# Nanobody design against a 3',5'-cyclic-nucleotide phosphodiesterase

The target is a 3',5'-cyclic-nucleotide phosphodiesterase from Pseudomonadota, possibly a single domain of it.

Target sequence: MKRLFTAMASAALFAAAGSAMAQEEYNTVPAGDAQYRQCLTRVNNLYTGGDERSPIRGQNKAQAYCTCLWNETPEDFKGNLSKFADSERGKKLDRICTKYSAWD

Its binding site is largely helical, with contributions from nearby loops. The binder is a 119-residue nanobody (VHH).

Starting sequence: QLQLVESGGGLVQPGGSLRLSCEASGSDAIILAMAWYRQAPGKQRELVAWITYGGKTKYADSVKGRFTISRDNAKNTVYLQMNSLRPEDTAIYYCAALTFDENVPTTHWGKGTPVTVSS

Predicted starting complex, target first:
Amino acid sequence: MKRLFTAMASAALFAAAGSAMAQEEYNTVPAGDAQYRQCLTRVNNLYTGGDERSPIRGQNKAQAYCTCLWNETPEDFKGNLSKFADSERGKKLDRICTKYSAWD
Amino acid sequence: QLQLVESGGGLVQPGGSLRLSCEASGSDAIILAMAWYRQAPGKQRELVAWITYGGKTKYADSVKGRFTISRDNAKNTVYLQMNSLRPEDTAIYYCAALTFDENVPTTHWGKGTPVTVSS
């Protein structure tokens, strides 16, 4: 009886991991990316709570927010992603990425 | 519940072109990213092209310069323009969408559209 429940729990974990394929790609930022690192620095200087756990596995709130901005900010923008999110052009992305990170 | 419907696959000669479409419907969730994956017989499913809500793209090295992904956010539709097709592009092409609903990111998959490149 106990082994059958354990096996069913393991199957559920495999299904959840398989369904995260596109999420894992979204949450991958190239190592050493300057815009990502500059975003982390700025948001942690401006806001509190960035070290708190986010809904995104393996990322705190600052990391999830800046990962979202890195994915969503236009590729031709070369400045600080957090500054883009403060701009008129970036207001919608600021709201989306605030929600993504659950940063209140 | 989000549903993804692919179209545009088929049989084409080497050097030819196809345009795949995938329309998402049935949910008000924001679709953060849309992508095309492919799977050839006996191989693992692999990313072909990726586009975010904001328009950032990524391509597999094997398709760079030949394939173009684009997205119409108003229609929740992603496209893959496939030029200079080669026999090694033969696969089932799957649409994928990453949503974020109630703080839970979720990957949704289409049923796939077959592409065959042969003489």
């Amino acid at each position: 009886m106990k082994r059958l429940f354990t096996a069913m729990a393991s199957a559920a974990l495999f299904a959840a991991a398989g369904s995260a394929m596109a999420q894992e790609e979204y949450n991958t930022v190239p190592a050493g990316d300057a815009q990502y690192r500059q975003c982390l620095t700025r948001v942690n200087n401006l806001y509190t709570g960035g070290d708190e756990r986010s809904p995104i596995r393996g990322q705190n709130k600052a990391q999830a927010y800046c990962t979202c901005l890195w994915n969503e900010t236009p590729e031709d923008f070369k400045g600080n992603l957090s500054k883009f999110a403060d701009s008129e052009r970036g207001k919608k992305l600021d709201r989306i990425c605030t929600k993504y990170s659950a940063w209140d | 519940q989000l549903q993804l419907v692919e179209s545009g696959g088929g049989l084409v000669q080497p050097g030819g072109s196809l345009r795949l479409s995938c329309e998402a419907s049935g949910s008000d969730a924001i679709i953060l990213a849309m992508a095309w994956y492919r799977q050839a017989p006996g191989k693992q499913r692999e990313l072909v092209a990726w586009i975010t809500y904001g328009g950032k793209t990524k391509y597999a090295d094997s398709v760079k310069g030949r394939f173009t992904i684009s997205r119409d956010n108003a229609k929740n539709t992603v496209y893959l323009q496939m030029n200079s097709l080669r026999p090694e592009d033969t696969a089932i092409y799957y649409c994928a969408a990453l949503t974020f609903d109630e703080n839970v990111p979720t990957t949704h998959w289409g049923k796939g559209t077959p592409v065959t490149v042969s003489s």

On the target, the site takes in residues from M21 to Y26, the P55 and I56 loop, and parts of the stretches from W70 to E75 and K92 to A102. Numbering is sequential along each chain and follows no antibody scheme.

All structures and outcomes here are computed predictions, and none has been measured in a lab. Each design puts one binder mutation into the reference, meaning the best design so far, which at first is the starting sequence.

## 1. N103V

N103, in the binder's CDR3, only grazes target P55, K99 and A102. The prediction is that N103V may leave the binder about as potent as the reference, so it is not kept. Valine just brushes target P55, and the position seems too peripheral for this swap to matter.

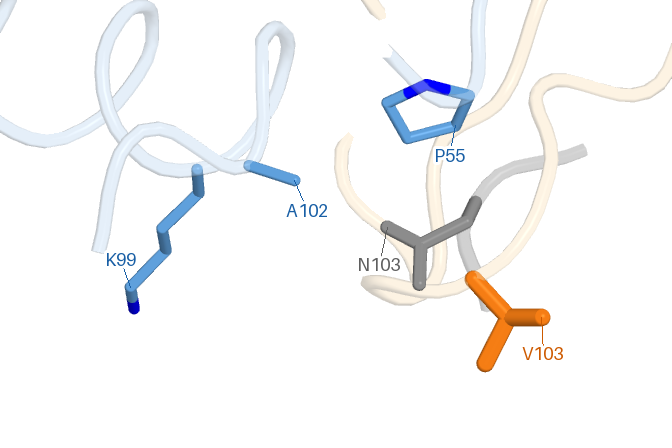
N103V near target P55, K99 and A102, with the old side chain gray, the new one orange and target residues blue. The close-ups each come from a single predicted structure, whose polar contacts are dashed; the text counts only contacts that most of the models share.

## 2. G54R

Binder G54, in CDR2, hydrogen-bonds through its backbone to target E72. The binder bearing G54R is predicted to stick far worse than the reference. Arginine keeps that bond and lies against E72 without forming a salt bridge, while binder T107 loses contact with target A22. The loop may need glycine's small size or backbone freedom.

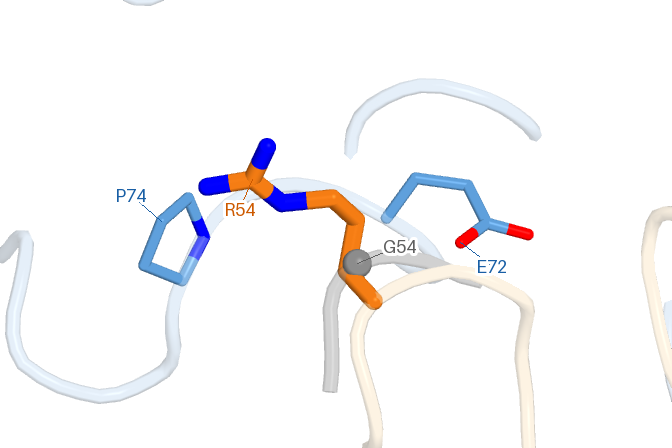
G54R with target E72 and P74.

## 3. L98W

Binder L98, in CDR3, rests against target Q23 and Y26. Against the reference, L98W likely loses on predicted binding. Tryptophan additionally reaches target Y100, and binder F100 picks up target P55. However, binder P105 leaves target Q23, and binder T107 loses both target A22 and a hydrogen bond to the target S19 backbone. The large ring probably displaces the later part of CDR3.

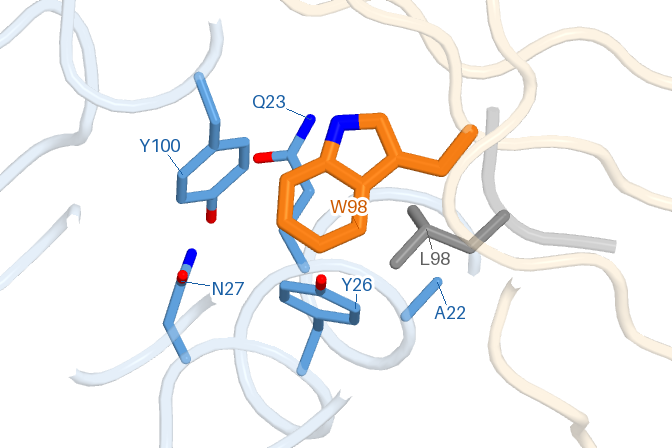
L98W among target A22, Q23, Y26, N27 and Y100.

## 4. G54I

G54I replaces the binder glycine whose backbone bonds to target E72. The variant's predicted affinity probably sinks below that of the reference. Isoleucine retains the bond and touches target E72 and P74. Those extra contacts may be outweighed by the strain of fitting a branched residue into a glycine's place.

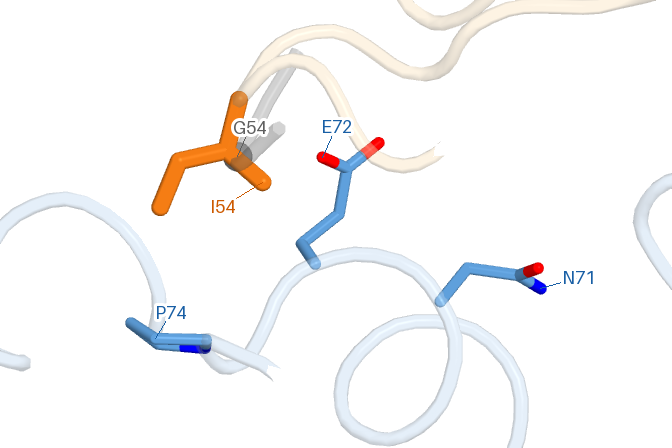
G54I beside target N71, E72 and P74.

## 5. L98V

L98V shortens the binder side chain lying against target Q23 and Y26. After this mutation, the binder is expected to hold on about as tightly as the reference, which stays unchanged. Valine keeps target Q23 and trades Y26 for A22, while binder T107 loses its contact with target A22. The exchanges appear to roughly cancel.

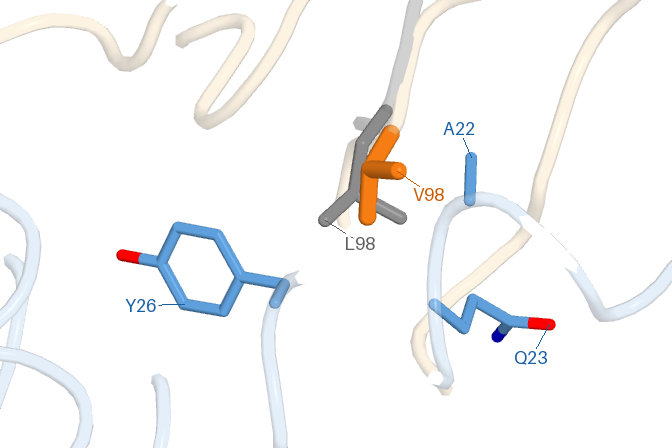
L98V with target A22, Q23 and Y26.

## 6. A33L

Binder A33, in CDR1, touches target Y26. The A33L variant is a keeper: it is predicted to bind better and becomes the reference. Leucine spans target A22 and Y26, plausibly filling nonpolar space along one face of their helix. The gain comes despite the loss of the salt bridge between binder K58 and target E25.

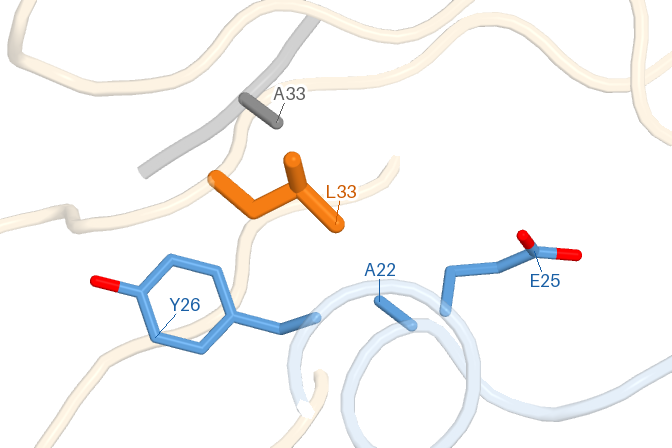
A33L next to target A22, E25 and Y26.

## 7. G54L

With A33L in place, binder G54 still makes its backbone bond to target E72. By prediction, G54L may render the binder far less potent than the reference. Leucine preserves the bond and leans on E72. Binder Y53 gains packing against target K92, but binder K56 comes off target W70, suggesting that a side chain here disturbs the seating of CDR2.

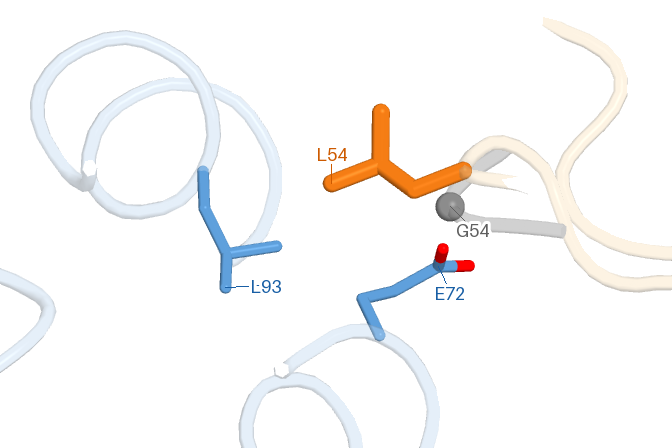
G54L with target E72 and L93.

## 8. G54R

G54R, now alongside A33L, replaces the same binder glycine bonded to target E72. The binder bearing it is modelled as sticking worse than the reference. Arginine holds the backbone bond and contacts target E72 and L93. These contacts do not explain the loss, which may come from the loop's own geometry.

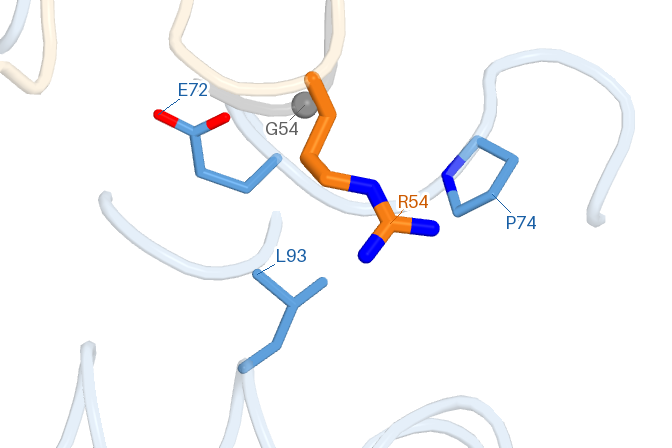
G54R near target E72, P74 and L93.

## 9. T52I

Binder T52, in CDR2, sits against target N71 and hydrogen-bonds to its backbone and to target E72. Against the reference, T52I likely loses heavily on computed binding. Isoleucine touches target Y26, N71 and E72 but has no hydroxyl to make either bond. The pose shifts, and the hydrogen bonds from binder Y53 to target E72 and from binder K56 to target W70 also disappear. Threonine appears to organize this polar network.

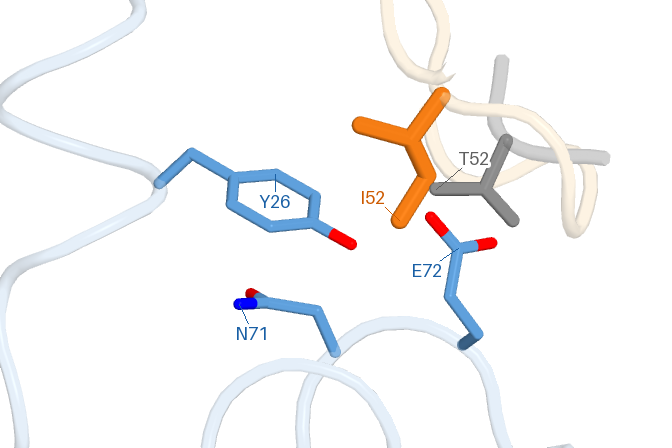
T52I with target Y26, N71 and E72.

## 10. K56H

Binder K56, in CDR2, hydrogen-bonds to the target W70 backbone and lies along target W70, N71 and E75. The K56H variant's computed affinity probably stays level with the reference, so lysine remains. Histidine bonds instead to the backbones of target N71 and T73 and still touches N71 and E75. One set of polar contacts seems to substitute for the other.

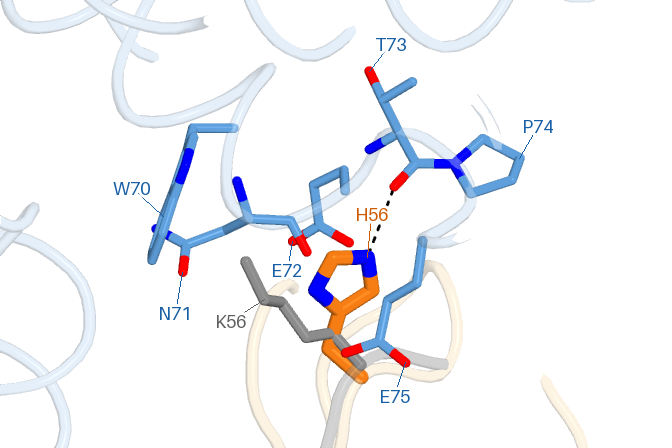
K56H alongside target W70, N71, E72, T73, P74 and E75.

## 11. T107D

Binder T107, in CDR3, rests on target A22. After T107D, the binder is predicted to hold on more tightly than the reference, and A33L/T107D becomes the new reference. Aspartate contacts target A22 and Q23 and hydrogen-bonds to both backbones. These residues begin a helix, where free backbone NH groups would suit a negative side chain, so aspartate probably caps the helix.

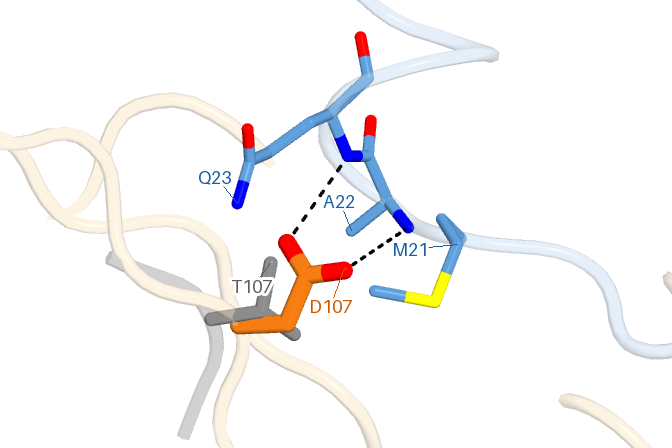
T107D beside target M21, A22 and Q23.

## 12. G54Y

In A33L/T107D, binder G54 retains its backbone bond to target E72. The G54Y variant is dropped, as it is expected to bind worse than the reference. Tyrosine keeps the bond and meets target E72 and L93. Binder T52 gains target Y26, while binder F100 loses target I56. Added surface again seems unable to make up for removing glycine.

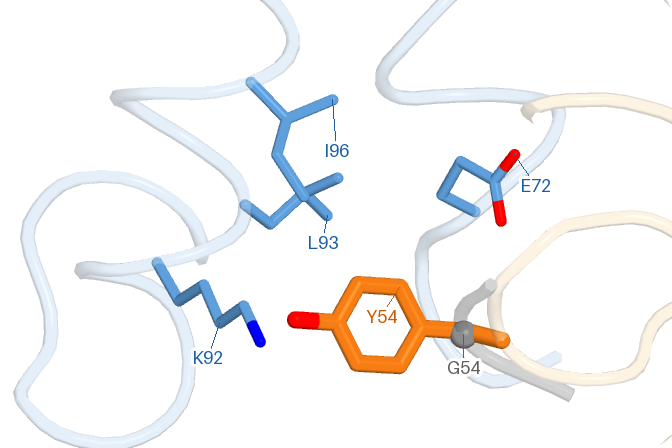
G54Y with target E72, K92, L93 and I96.

## 13. K56Y

K56Y replaces the binder lysine that bonds to the target W70 backbone and touches target W70, N71 and E75. In the prediction, it may render the binder far less potent than the reference. Tyrosine keeps only the E75 contact. Binder W50 also loses a hydrogen bond to target E25, and binder F100 leaves target P55 and I56. Unlike lysine or histidine, tyrosine makes no bond to the target backbone, a plausible reason for the difference.

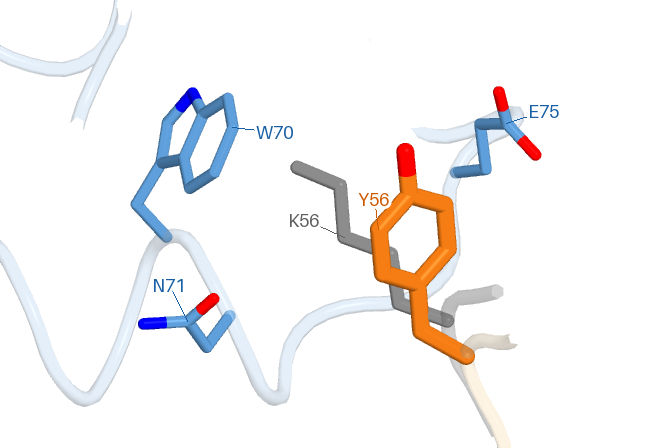
K56Y near target W70, N71 and E75.

## 14. T52I

T52I, now in A33L/T107D, replaces the binder threonine bonded to target E72 and the target N71 backbone. The binder bearing it is predicted to stick far worse than the reference. Isoleucine again touches target Y26, N71 and E72 without those bonds, and the binder Y53 backbone again releases E72. New hydrogen bonds from binder Y37 and W109 to target A22 and S19, respectively, apparently cannot compensate.

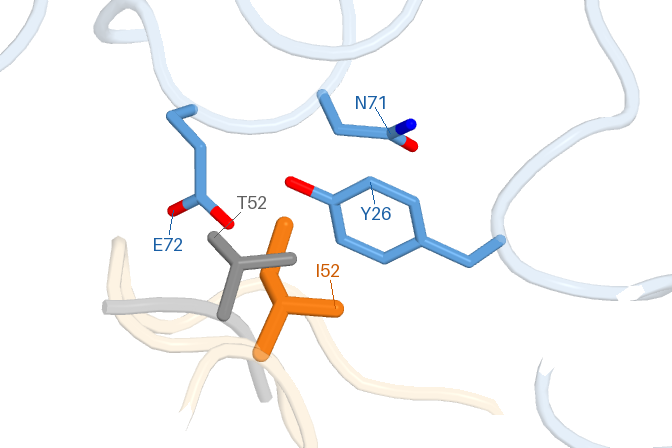
T52I beside target Y26, N71 and E72.

## 15. L33W

Binder L33 lies across target A22 and Y26. Against the reference, L33W likely loses on modelled binding by a wide margin. Tryptophan keeps both contacts and adds target E25, but binder W50 loses its hydrogen bond and packing with that glutamate. The space seems to fit leucine, whereas a larger ring crowds out a neighbor.

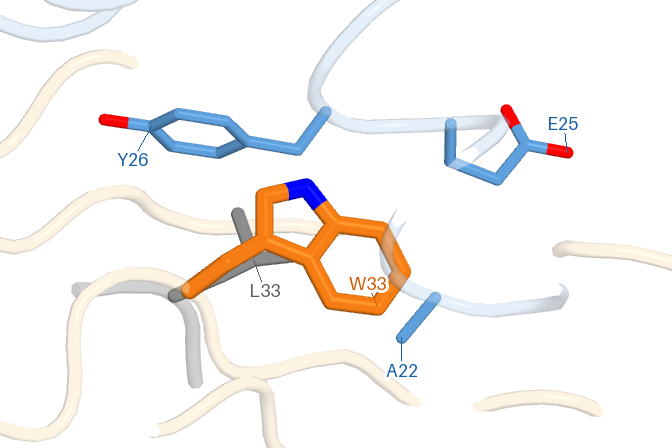
L33W with target A22, E25 and Y26.

## 16. Y53D

Binder Y53, in CDR2, lies against target K92 and I96, hydrogen-bonds to K92, and bonds through its backbone to target E72. The Y53D variant's predicted affinity probably falls below that of the reference. Aspartate retains only the backbone bond and puts a negative charge near E72. Lost ring contacts and repulsion may both contribute.

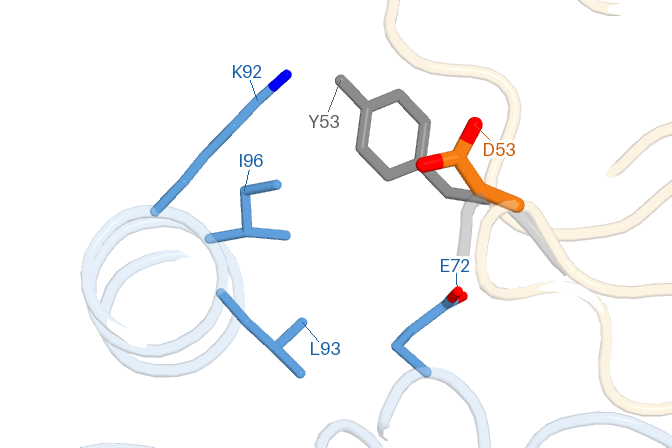
Y53D among target E72, K92, L93 and I96.

## 17. L98V

In A33L/T107D, binder L98 still contacts target Q23 and Y26. After L98V, the binder is expected to hold on more loosely than the reference. Valine again trades target Y26 for A22. Binder D107 gains a hydrogen bond to target Q23, and binder F100 loses target I56. The swap is neutral in design 5, so perhaps touching A22 is worth less once binder L33 and D107 already cover it.

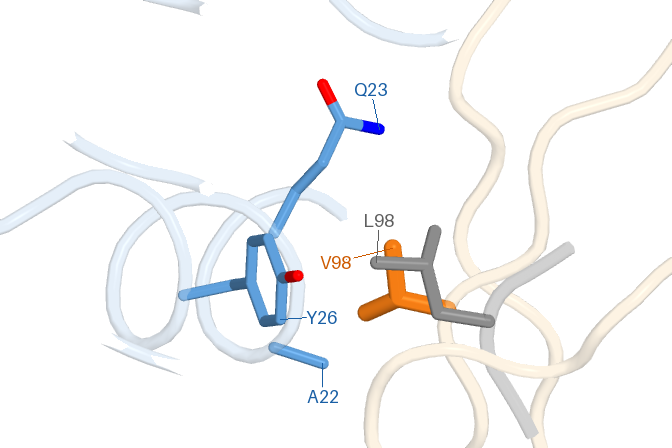
L98V next to target A22, Q23 and Y26.

## 18. D107L

Binder D107 touches target A22 and Q23 and bonds to both backbones. The D107L variant is dropped, with weaker predicted binding than the reference. Leucine rests on target S19 and A22 but cannot make those bonds. Binder Y37 gains a bond to the target A22 backbone, while binder W50 and F100 lose contacts. This supports the inference that the helix end prefers a polar cap.

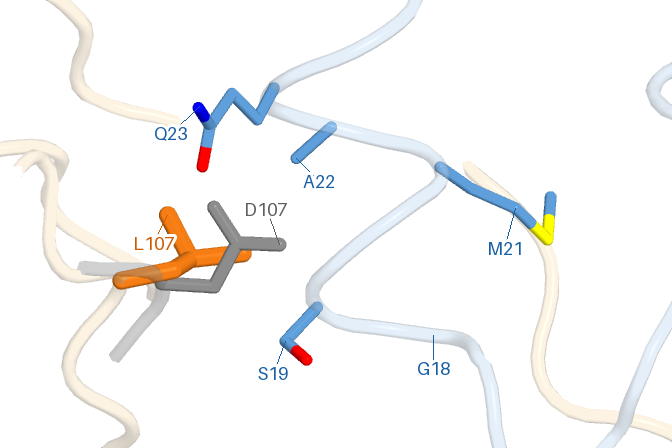
D107L with target G18, S19, M21, A22 and Q23.

## What this target wants from a binder

The best design overall is A33L/T107D. It is predicted to bind far better than the starting nanobody, and its interface is modelled with confidence.

Final sequence: QLQLVESGGGLVQPGGSLRLSCEASGSDAIILLMAWYRQAPGKQRELVAWITYGGKTKYADSVKGRFTISRDNAKNTVYLQMNSLRPEDTAIYYCAALTFDENVPTDHWGKGTPVTVSS

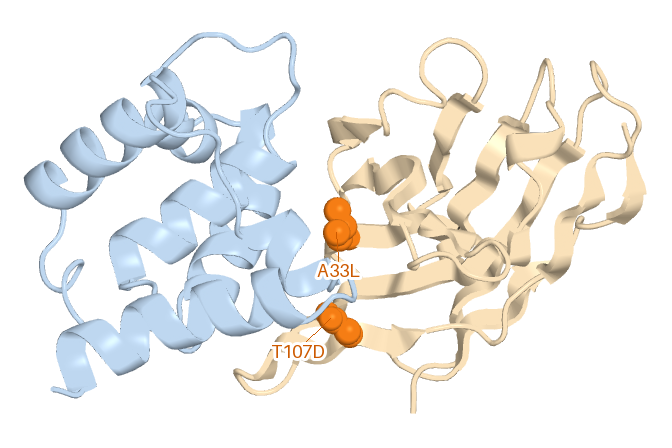
The whole final complex, with the target pale blue, the binder pale orange and the A33L/T107D side chains as orange spheres.

The predictions favor a closely fitted CDR2 around target W70, N71 and E72. On the binder, that means hydrogen-bonding threonine at 52, tyrosine at 53 to reach target K92 and I96, glycine at 54, and lysine or histidine at 56 to bond with the target backbone.

Along the target helix from A22 to Y26, they favor leucine at binder positions 33 and 98, with aspartate at 107 to meet the start of the helix. Binder L32, L47, W50, F100 and P105 also line the interface, although no mutation tests them. Binder position 103 tolerates either asparagine or valine.

The predictions argue against large side chains at binder position 54, isoleucine at 52, aspartate at 53, tyrosine at 56, leucine at 107, and tryptophan at 33 or 98. Valine at 98 is also disfavored once binder L33 and D107 are present. Extra bulk seems to help only where there is room for it, and the hydrogen bonds to the target backbone around N71 and A22 appear worth preserving.